# Editing a nanobody against bacterial YciH

The starting design was a 120-residue nanobody (VHH) directed at YciH, a bacterial stress response translation initiation inhibitor. It had no well-defined predicted position on the target. Nothing was tested in the laboratory: all structures and effects on binding described here were computed.

Target sequence: MAKNSRLVYSSDTGRVPQPKKQAAAPTGDGIARVRREKKGRGGKTVTTISGLRLSAAELKTLASELKRKCGSGGSVVDGVIEIQGDKVDVVLAELAKRDYQAKRAGG

Starting nanobody: QVQLVESGGGLVQAGGSLRLSCAASGFNIKNNFMAWYRQAPGKQRELVAAIFGSDAAIYADFVKGRFTISRGNAKNTVYLQMNSLSVEDTAVYYCATGEAFNIRRDMDYWGQGTQVTVSS

A model of the two together, with the target as the first chain:
Amino acid sequence: MAKNSRLVYSSDTGRVPQPKKQAAAPTGDGIARVRREKKGRGGKTVTTISGLRLSAAELKTLASELKRKCGSGGSVVDGVIEIQGDKVDVVLAELAKRDYQAKRAGG
Amino acid sequence: QVQLVESGGGLVQAGGSLRLSCAASGFNIKNNFMAWYRQAPGKQRELVAAIFGSDAAIYADFVKGRFTISRGNAKNTVYLQMNSLSVEDTAVYYCATGEAFNIRRDMDYWGQGTQVTVSS
Repeated sequence: MAKNSRLVYSSDTGRVPQPKKQAAAPTGDGIARVRREKKGRGGKTVTTISGLRLSAAELKTLASELKRKCGSGGSVVDGVIEIQGDKVDVVLAELAKRDYQAKRAGG
Repeated sequence: QVQLVESGGGLVQAGGSLRLSCAASGFNIKNNFMAWYRQAPGKQRELVAAIFGSDAAIYADFVKGRFTISRGNAKNTVYLQMNSLSVEDTAVYYCATGEAFNIRRDMDYWGQGTQVTVSS
């Protein structure tokens, strides 16, 4: 069996959990999109994370962890996590540590 | 097209240091992740470190603080500073990138590799 650490990686990770339920089809490819966005005319920067195949409860838990690591506020709206500030790189690193597939979106 | 070229490998005594470089062309490292993997003879390729921007990085457990991944955006190059090397670090080191990062995912683009050999 593969041995995993949530703080560090092992070359021995032989499998990735598939949290998909068959009762509802996901709308994406399962790869999280992490995007820097500007909100409103004032240009406040936020980082959004979309495309995760997680329950509402799981998203709230992940959002709380991401807010803590980023040192900023945030929320979950309609399955999208929002983190205040330009935190794309920190979020990508944290998602990778948790075995999520993720990419930078929007350039 | 994406090309990755590793350099900086060689023979080094245990306890020594090496700095590996990965020069990229055909894509801009500033907005993409880059990773170092290694493969020892008879073993599967394993992640060493990845960088997701100027400051965010992750490291394999076996690194234990000895290696540092960094990048030079002006040279479109990613580095792996390797300190306190031991015989267990002997391997071919590869840089890699792709559309999305996942530690289990085989990457879309790989360099040719650079050999690191640590003697006791």

Residues are numbered sequentially along each chain, without an antibody numbering scheme. Target residues are always labelled as such, and all others belong to the nanobody. Each candidate was built on and compared with the reference, the best design up to that point.

## 1. A56V

A56V, in CDR2, ranked better than the start and became the reference. The nanobody now had a defined placement, with V56 resting against target helix residues D89 and V90. Valine's two additional methyl groups probably supplied packing surface that alanine was too short to offer.

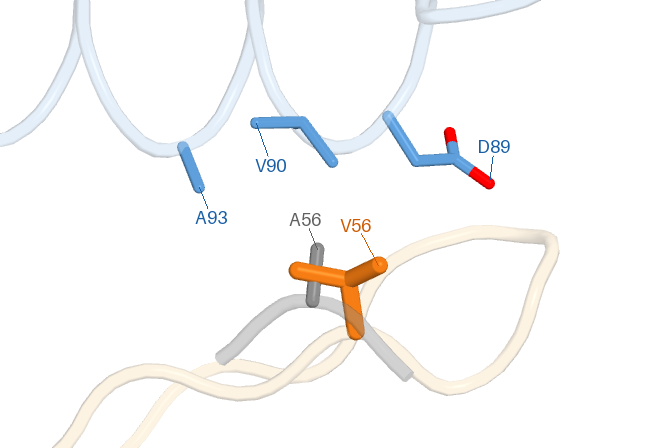
A56V beside target D89, V90 and A93, with the old side chain gray, the new one orange and target residues blue. The close-ups each come from a single predicted structure, whose polar contacts are dashed; a bond that most other predictions lack is treated as absent in the text.

## 2. N31S/F52L

N31S/F52L came out far behind in the prediction and was dropped. In the reference, CDR1 residue N31 only grazed target R104, whereas F52 in CDR2 lay against target D89, L92 and A93. The candidate could not be placed reliably. Loss of the broad aromatic ring seems the likelier cause, although the edits were not separated.

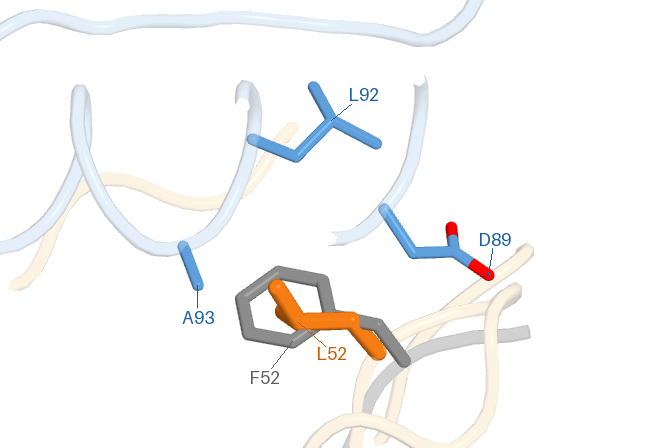
F52L, overlaid on the reference pose, with target D89, L92 and A93.

## 3. F101L

F101L, in CDR3, was predicted to be neutral and was not kept. F101 had packed against target A96 and formed a backbone-to-backbone hydrogen bond with target strand residue A102. In a shifted pose, leucine retained the packing but lacked the bond, suggesting that another sizeable hydrophobic residue could serve here.

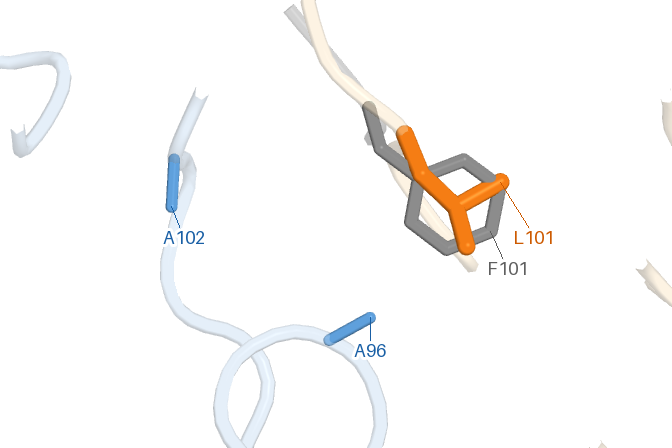
F101L with target A96 and A102.

## 4. R104Q

R104Q ranked about level with the reference, which stayed in place. This CDR3 arginine had no consistent target contact, and glutamine merely brushed target D99. As the pose moved, N102 gained a hydrogen bond to the backbone of target D99 and packing against target Y100, while R105 hydrogen-bonded to target Q101. These extra contacts brought no net predicted gain.

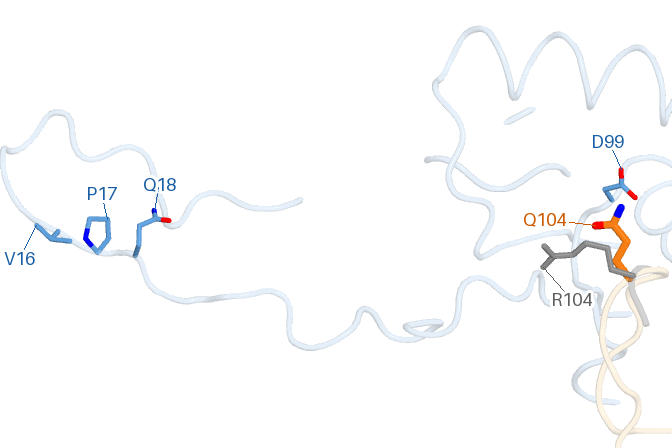
R104Q near target V16, P17, Q18 and D99.

## 5. V56S/R104S

With V56S/R104S, the modelled interaction got weaker, and the nanobody lost its defined placement. V56 had packed against target D89 and V90, while R104 had no steady partner. That points tentatively to position 56, where a small, polar serine would poorly replace valine's nonpolar surface.

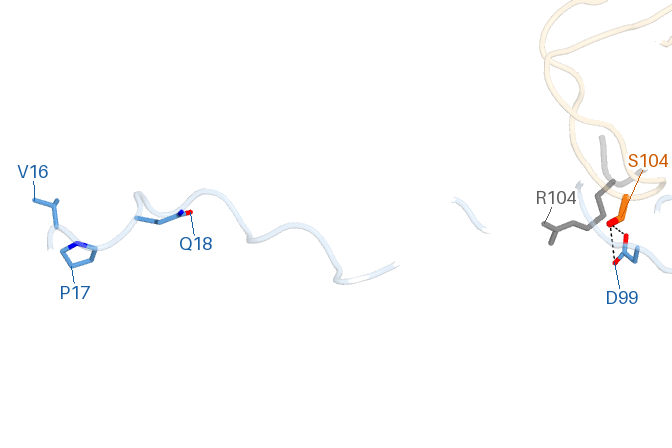
R104S near target V16, P17, Q18 and D99.

## 6. F101L/N102D

F101L/N102D ranked worse, with no dependable pose. Previously, F101 had contacted target A96 and A102, and N102 had leaned on target Q101. Because F101L alone was neutral, the cost probably came from aspartate or from the combination. A negative charge at 102 may be hard to accommodate against the target surface.

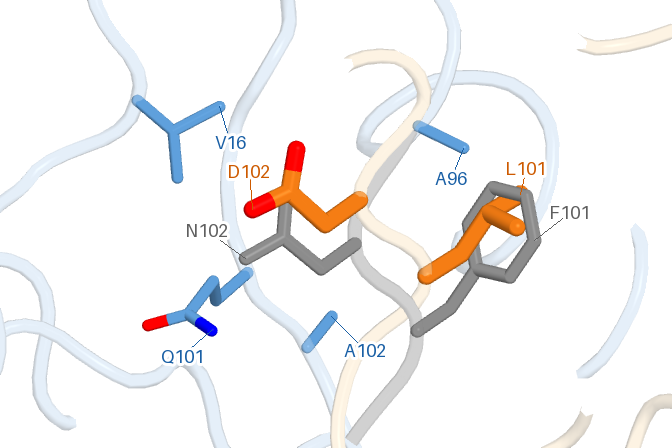
F101L/N102D, overlaid on the reference pose, with target V16, A96, Q101 and A102.

## 7. N31Y/I58S

The pair N31Y/I58S was predicted to be deleterious. I58 in CDR2 had packed against target helix residues A93 and K97, while N31 had scarcely reached target R104. No reliable placement remained. Serine may have removed useful hydrophobic packing, but a penalty from the bulky tyrosine cannot be excluded.

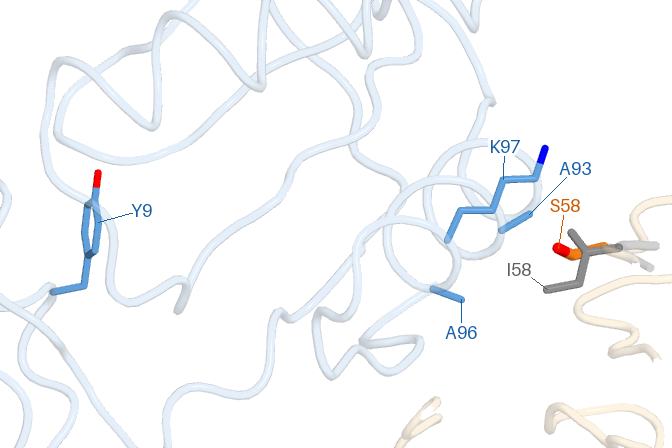
I58S with target Y9, A93, A96 and K97.

## 8. I103Y

I103Y, in CDR3, came out behind the reference. Isoleucine had lightly touched target Y9, A96 and D99; tyrosine packed against target A96 and K97 in a shifted pose. The contacts alone do not explain the loss, though making room for the ring may have disturbed the overall fit.

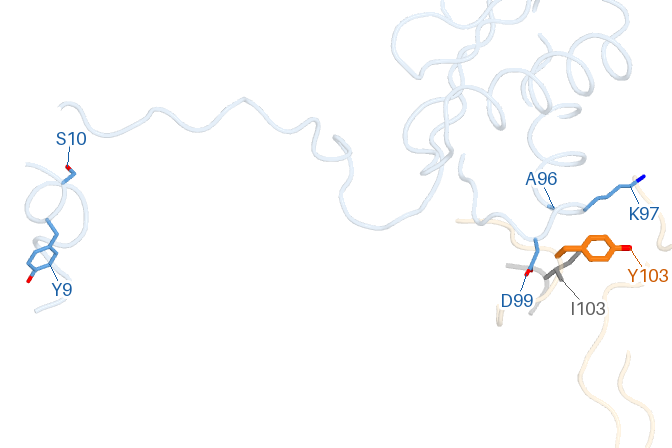
I103Y among target Y9, A96, K97 and D99.

## 9. S54K/F101Y

The modelled interaction got stronger with S54K/F101Y, and both edits joined A56V in the new reference. S54 in CDR2 had hydrogen-bonded to target D89, which lysine only grazed. The pose shifted, and Y101 exchanged packing on target A96 for packing on target L92, A102 and K103, keeping the backbone bond to target A102.

The ring's new seat may have helped, as might a loose attraction between lysine and the acidic target D89. Neither edit can be credited alone.

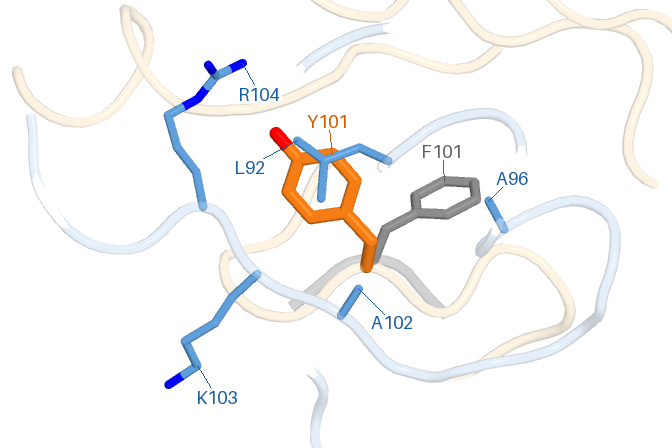
F101Y with target L92, A96, A102, K103 and R104.

## 10. I58Q/N102H

I58Q/N102H ranked far worse than the new reference. Q58 preserved the packing against target K97 and added a hydrogen bond to the backbone of target A93. H102 lay against target Q101, as asparagine had. These contacts leave the large drop unexplained; burying a polar amide at 58 or crowding position 102 are possible costs.

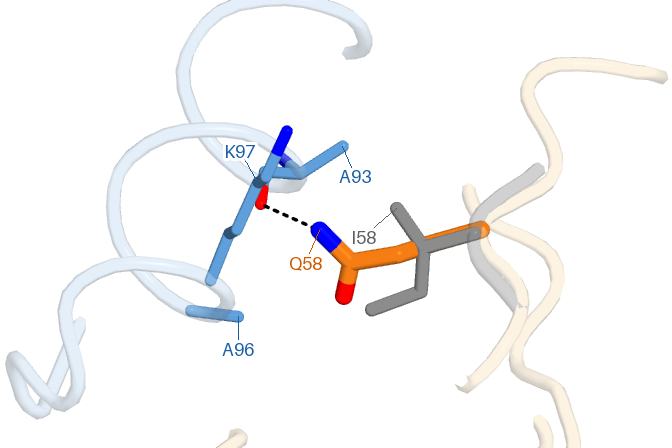
I58Q beside target A93, A96 and K97.

## 11. I58R/Y101I

I58R/Y101I was predicted to be strongly deleterious. In an altered pose, position 58 packed against target A93 instead of target K97. I101 kept its contact with target L92 and the backbone bond, but lost tyrosine's packing on target A102 and K103. A new backbone hydrogen bond from K54 to target D89 did not compensate. Either the charge at 58 or the smaller, branched side chain at 101 could have been responsible.

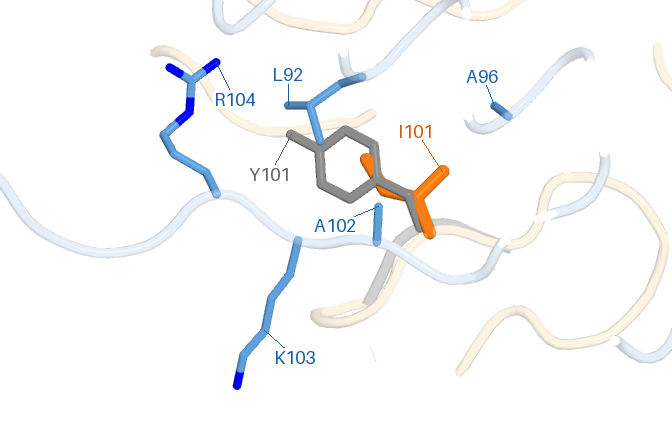
Y101I with target L92, A96, A102, K103 and R104.

## 12. F52M

F52M made the modelled interaction much weaker. Phenylalanine had covered target D89, L92, A93 and A96, and with methionine the nanobody found no settled position. This single edit suggests that hydrophobicity alone was insufficient: the helix face seems to suit a flat, rigid ring, consistent with the earlier candidate containing F52L.

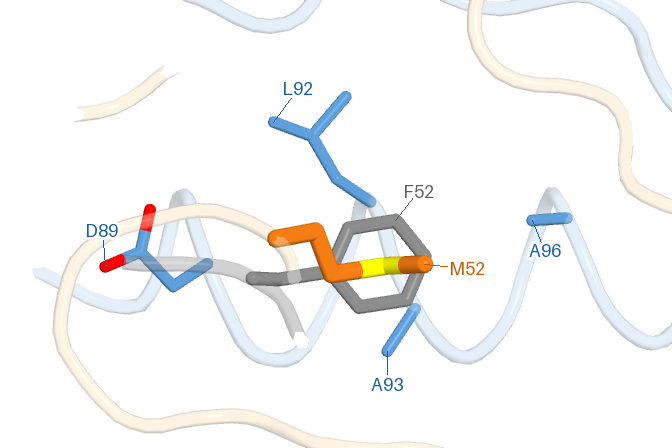
F52M against target D89, L92, A93 and A96.

## 13. Y101F/N102G

Y101F/N102G came out far ahead in the prediction and became the reference. The restored F101 returned to target A96, giving up tyrosine's packing but keeping the backbone bond to target A102. Where N102 had packed against target Q101, glycine only skimmed target Y100 and Q101. The pose shifted, and E99 gained packing and a salt bridge with target K103.

Glycine has no side chain and allows unusual backbone angles, so it may have let CDR3 settle more favorably. Its effect was not isolated from that of Y101F.

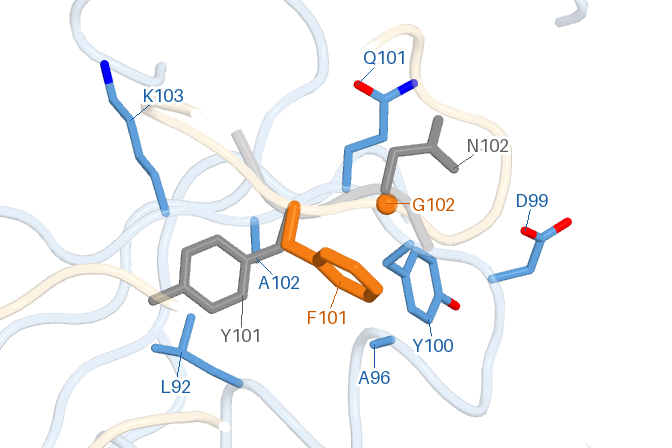
Y101F/N102G with target L92, A96, Y100, Q101, A102 and K103.

## 14. F101Q

F101Q ranked far worse. The backbone bond to target A102 survived, but packing on target A96 disappeared. As the nanobody moved, it lost the salt bridges from E99 to target K103 and from R104 to target D99. New contacts of F52 with target A96 and of R104 with target Q101 did not make up the difference. A hydrophobic side chain at 101 probably helped hold the loop in position.

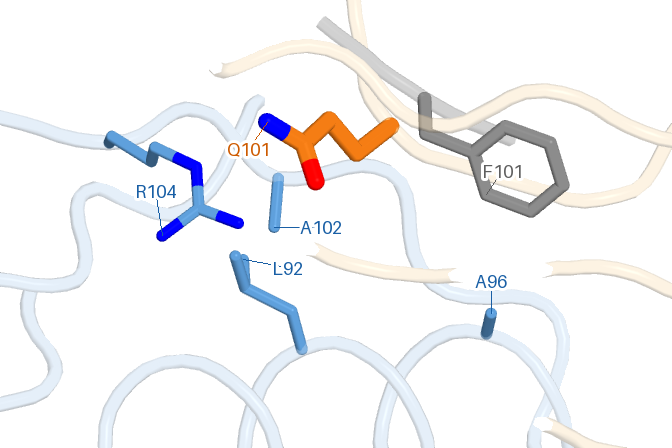
F101Q with target L92, A96, A102 and R104.

## 15. I58F/F101M

The prediction put I58F/F101M far behind the reference. I58 had fitted against target A93 and K97, and F101 against target A96, but the candidate had no trustworthy pose. Both replacements were hydrophobic, so shape probably mattered at one or both positions.

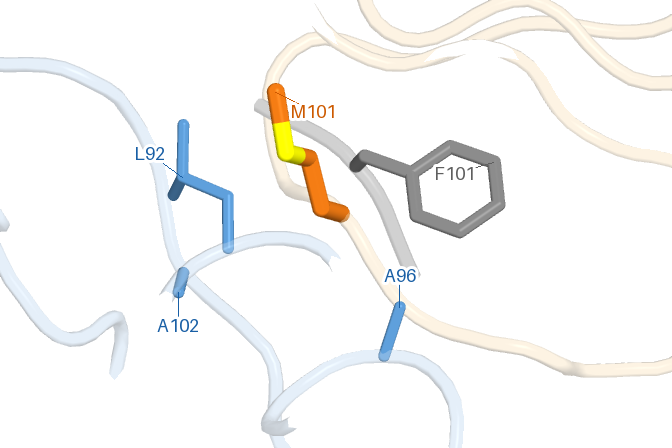
F101M near target L92, A96 and A102.

## 16. R104S

R104S was predicted to be neutral, and the reference kept its arginine. Serine gave up the salt bridge to target D99 and made no lasting contact of its own. That bridge apparently contributed little, as is common for charge pairs exposed to water. The result also supports V56S as the likelier liability in candidate 5.

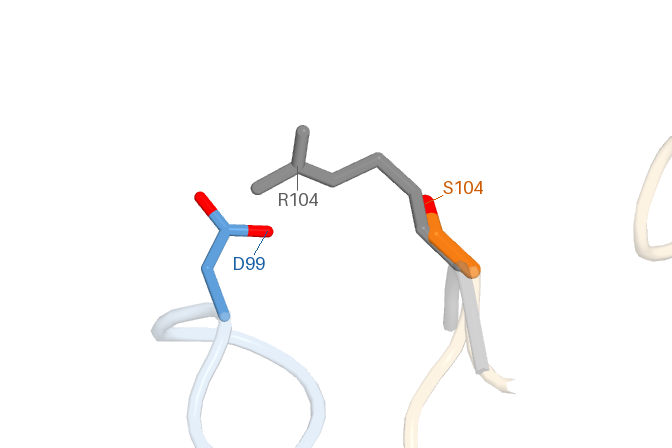
R104S beside target D99.

## The resulting design

Candidate 13 was the best overall and ranked far better than the start, with a confidently predicted interface. It carried S54K/A56V/N102G, position 101 having returned to phenylalanine.

Final nanobody: QVQLVESGGGLVQAGGSLRLSCAASGFNIKNNFMAWYRQAPGKQRELVAAIFGKDVAIYADFVKGRFTISRGNAKNTVYLQMNSLSVEDTAVYYCATGEAFGIRRDMDYWGQGTQVTVSS

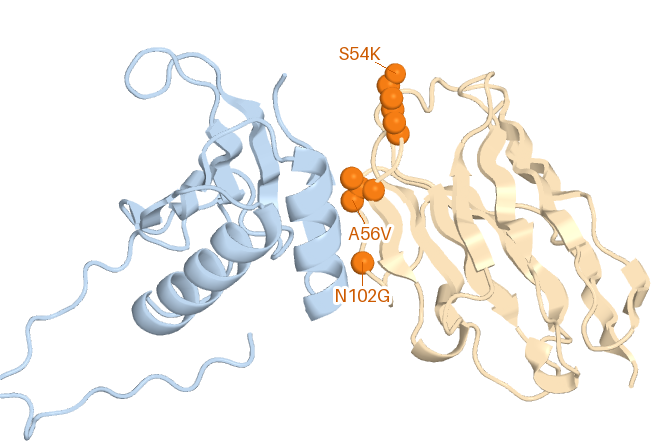
The final complex, with the target pale blue, the nanobody pale orange and the side chains that differ from the start as orange spheres.

## What this target wants from a binder

The predictions favored well-shaped hydrophobic side chains along the target's helical surface from D89 to K97. In CDR2, that meant an aromatic ring at 52, valine rather than alanine at 56, and probably isoleucine at 58, although that position was only changed in pairs.

In CDR3, they favored a large hydrophobic residue at 101, with phenylalanine packing on target A96 and its backbone bonding to target A102. Leucine was tolerated in an earlier reference, and tyrosine featured in a beneficial pair. The best arrangement combined F101 with glycine at 102 and paired the acidic E99 with target K103. Around these, A100 packed on target I31 and K103, I103 on target A96, and R105 on target Q101. Positions 99, 100 and 105 were never varied, while 104 tolerated uncharged polar residues.

The predictions argued most directly against methionine at 52, glutamine at 101 and tyrosine at 103. Paired edits also cautioned against polar, charged or aromatic residues at 58, and against aspartate or histidine at 102.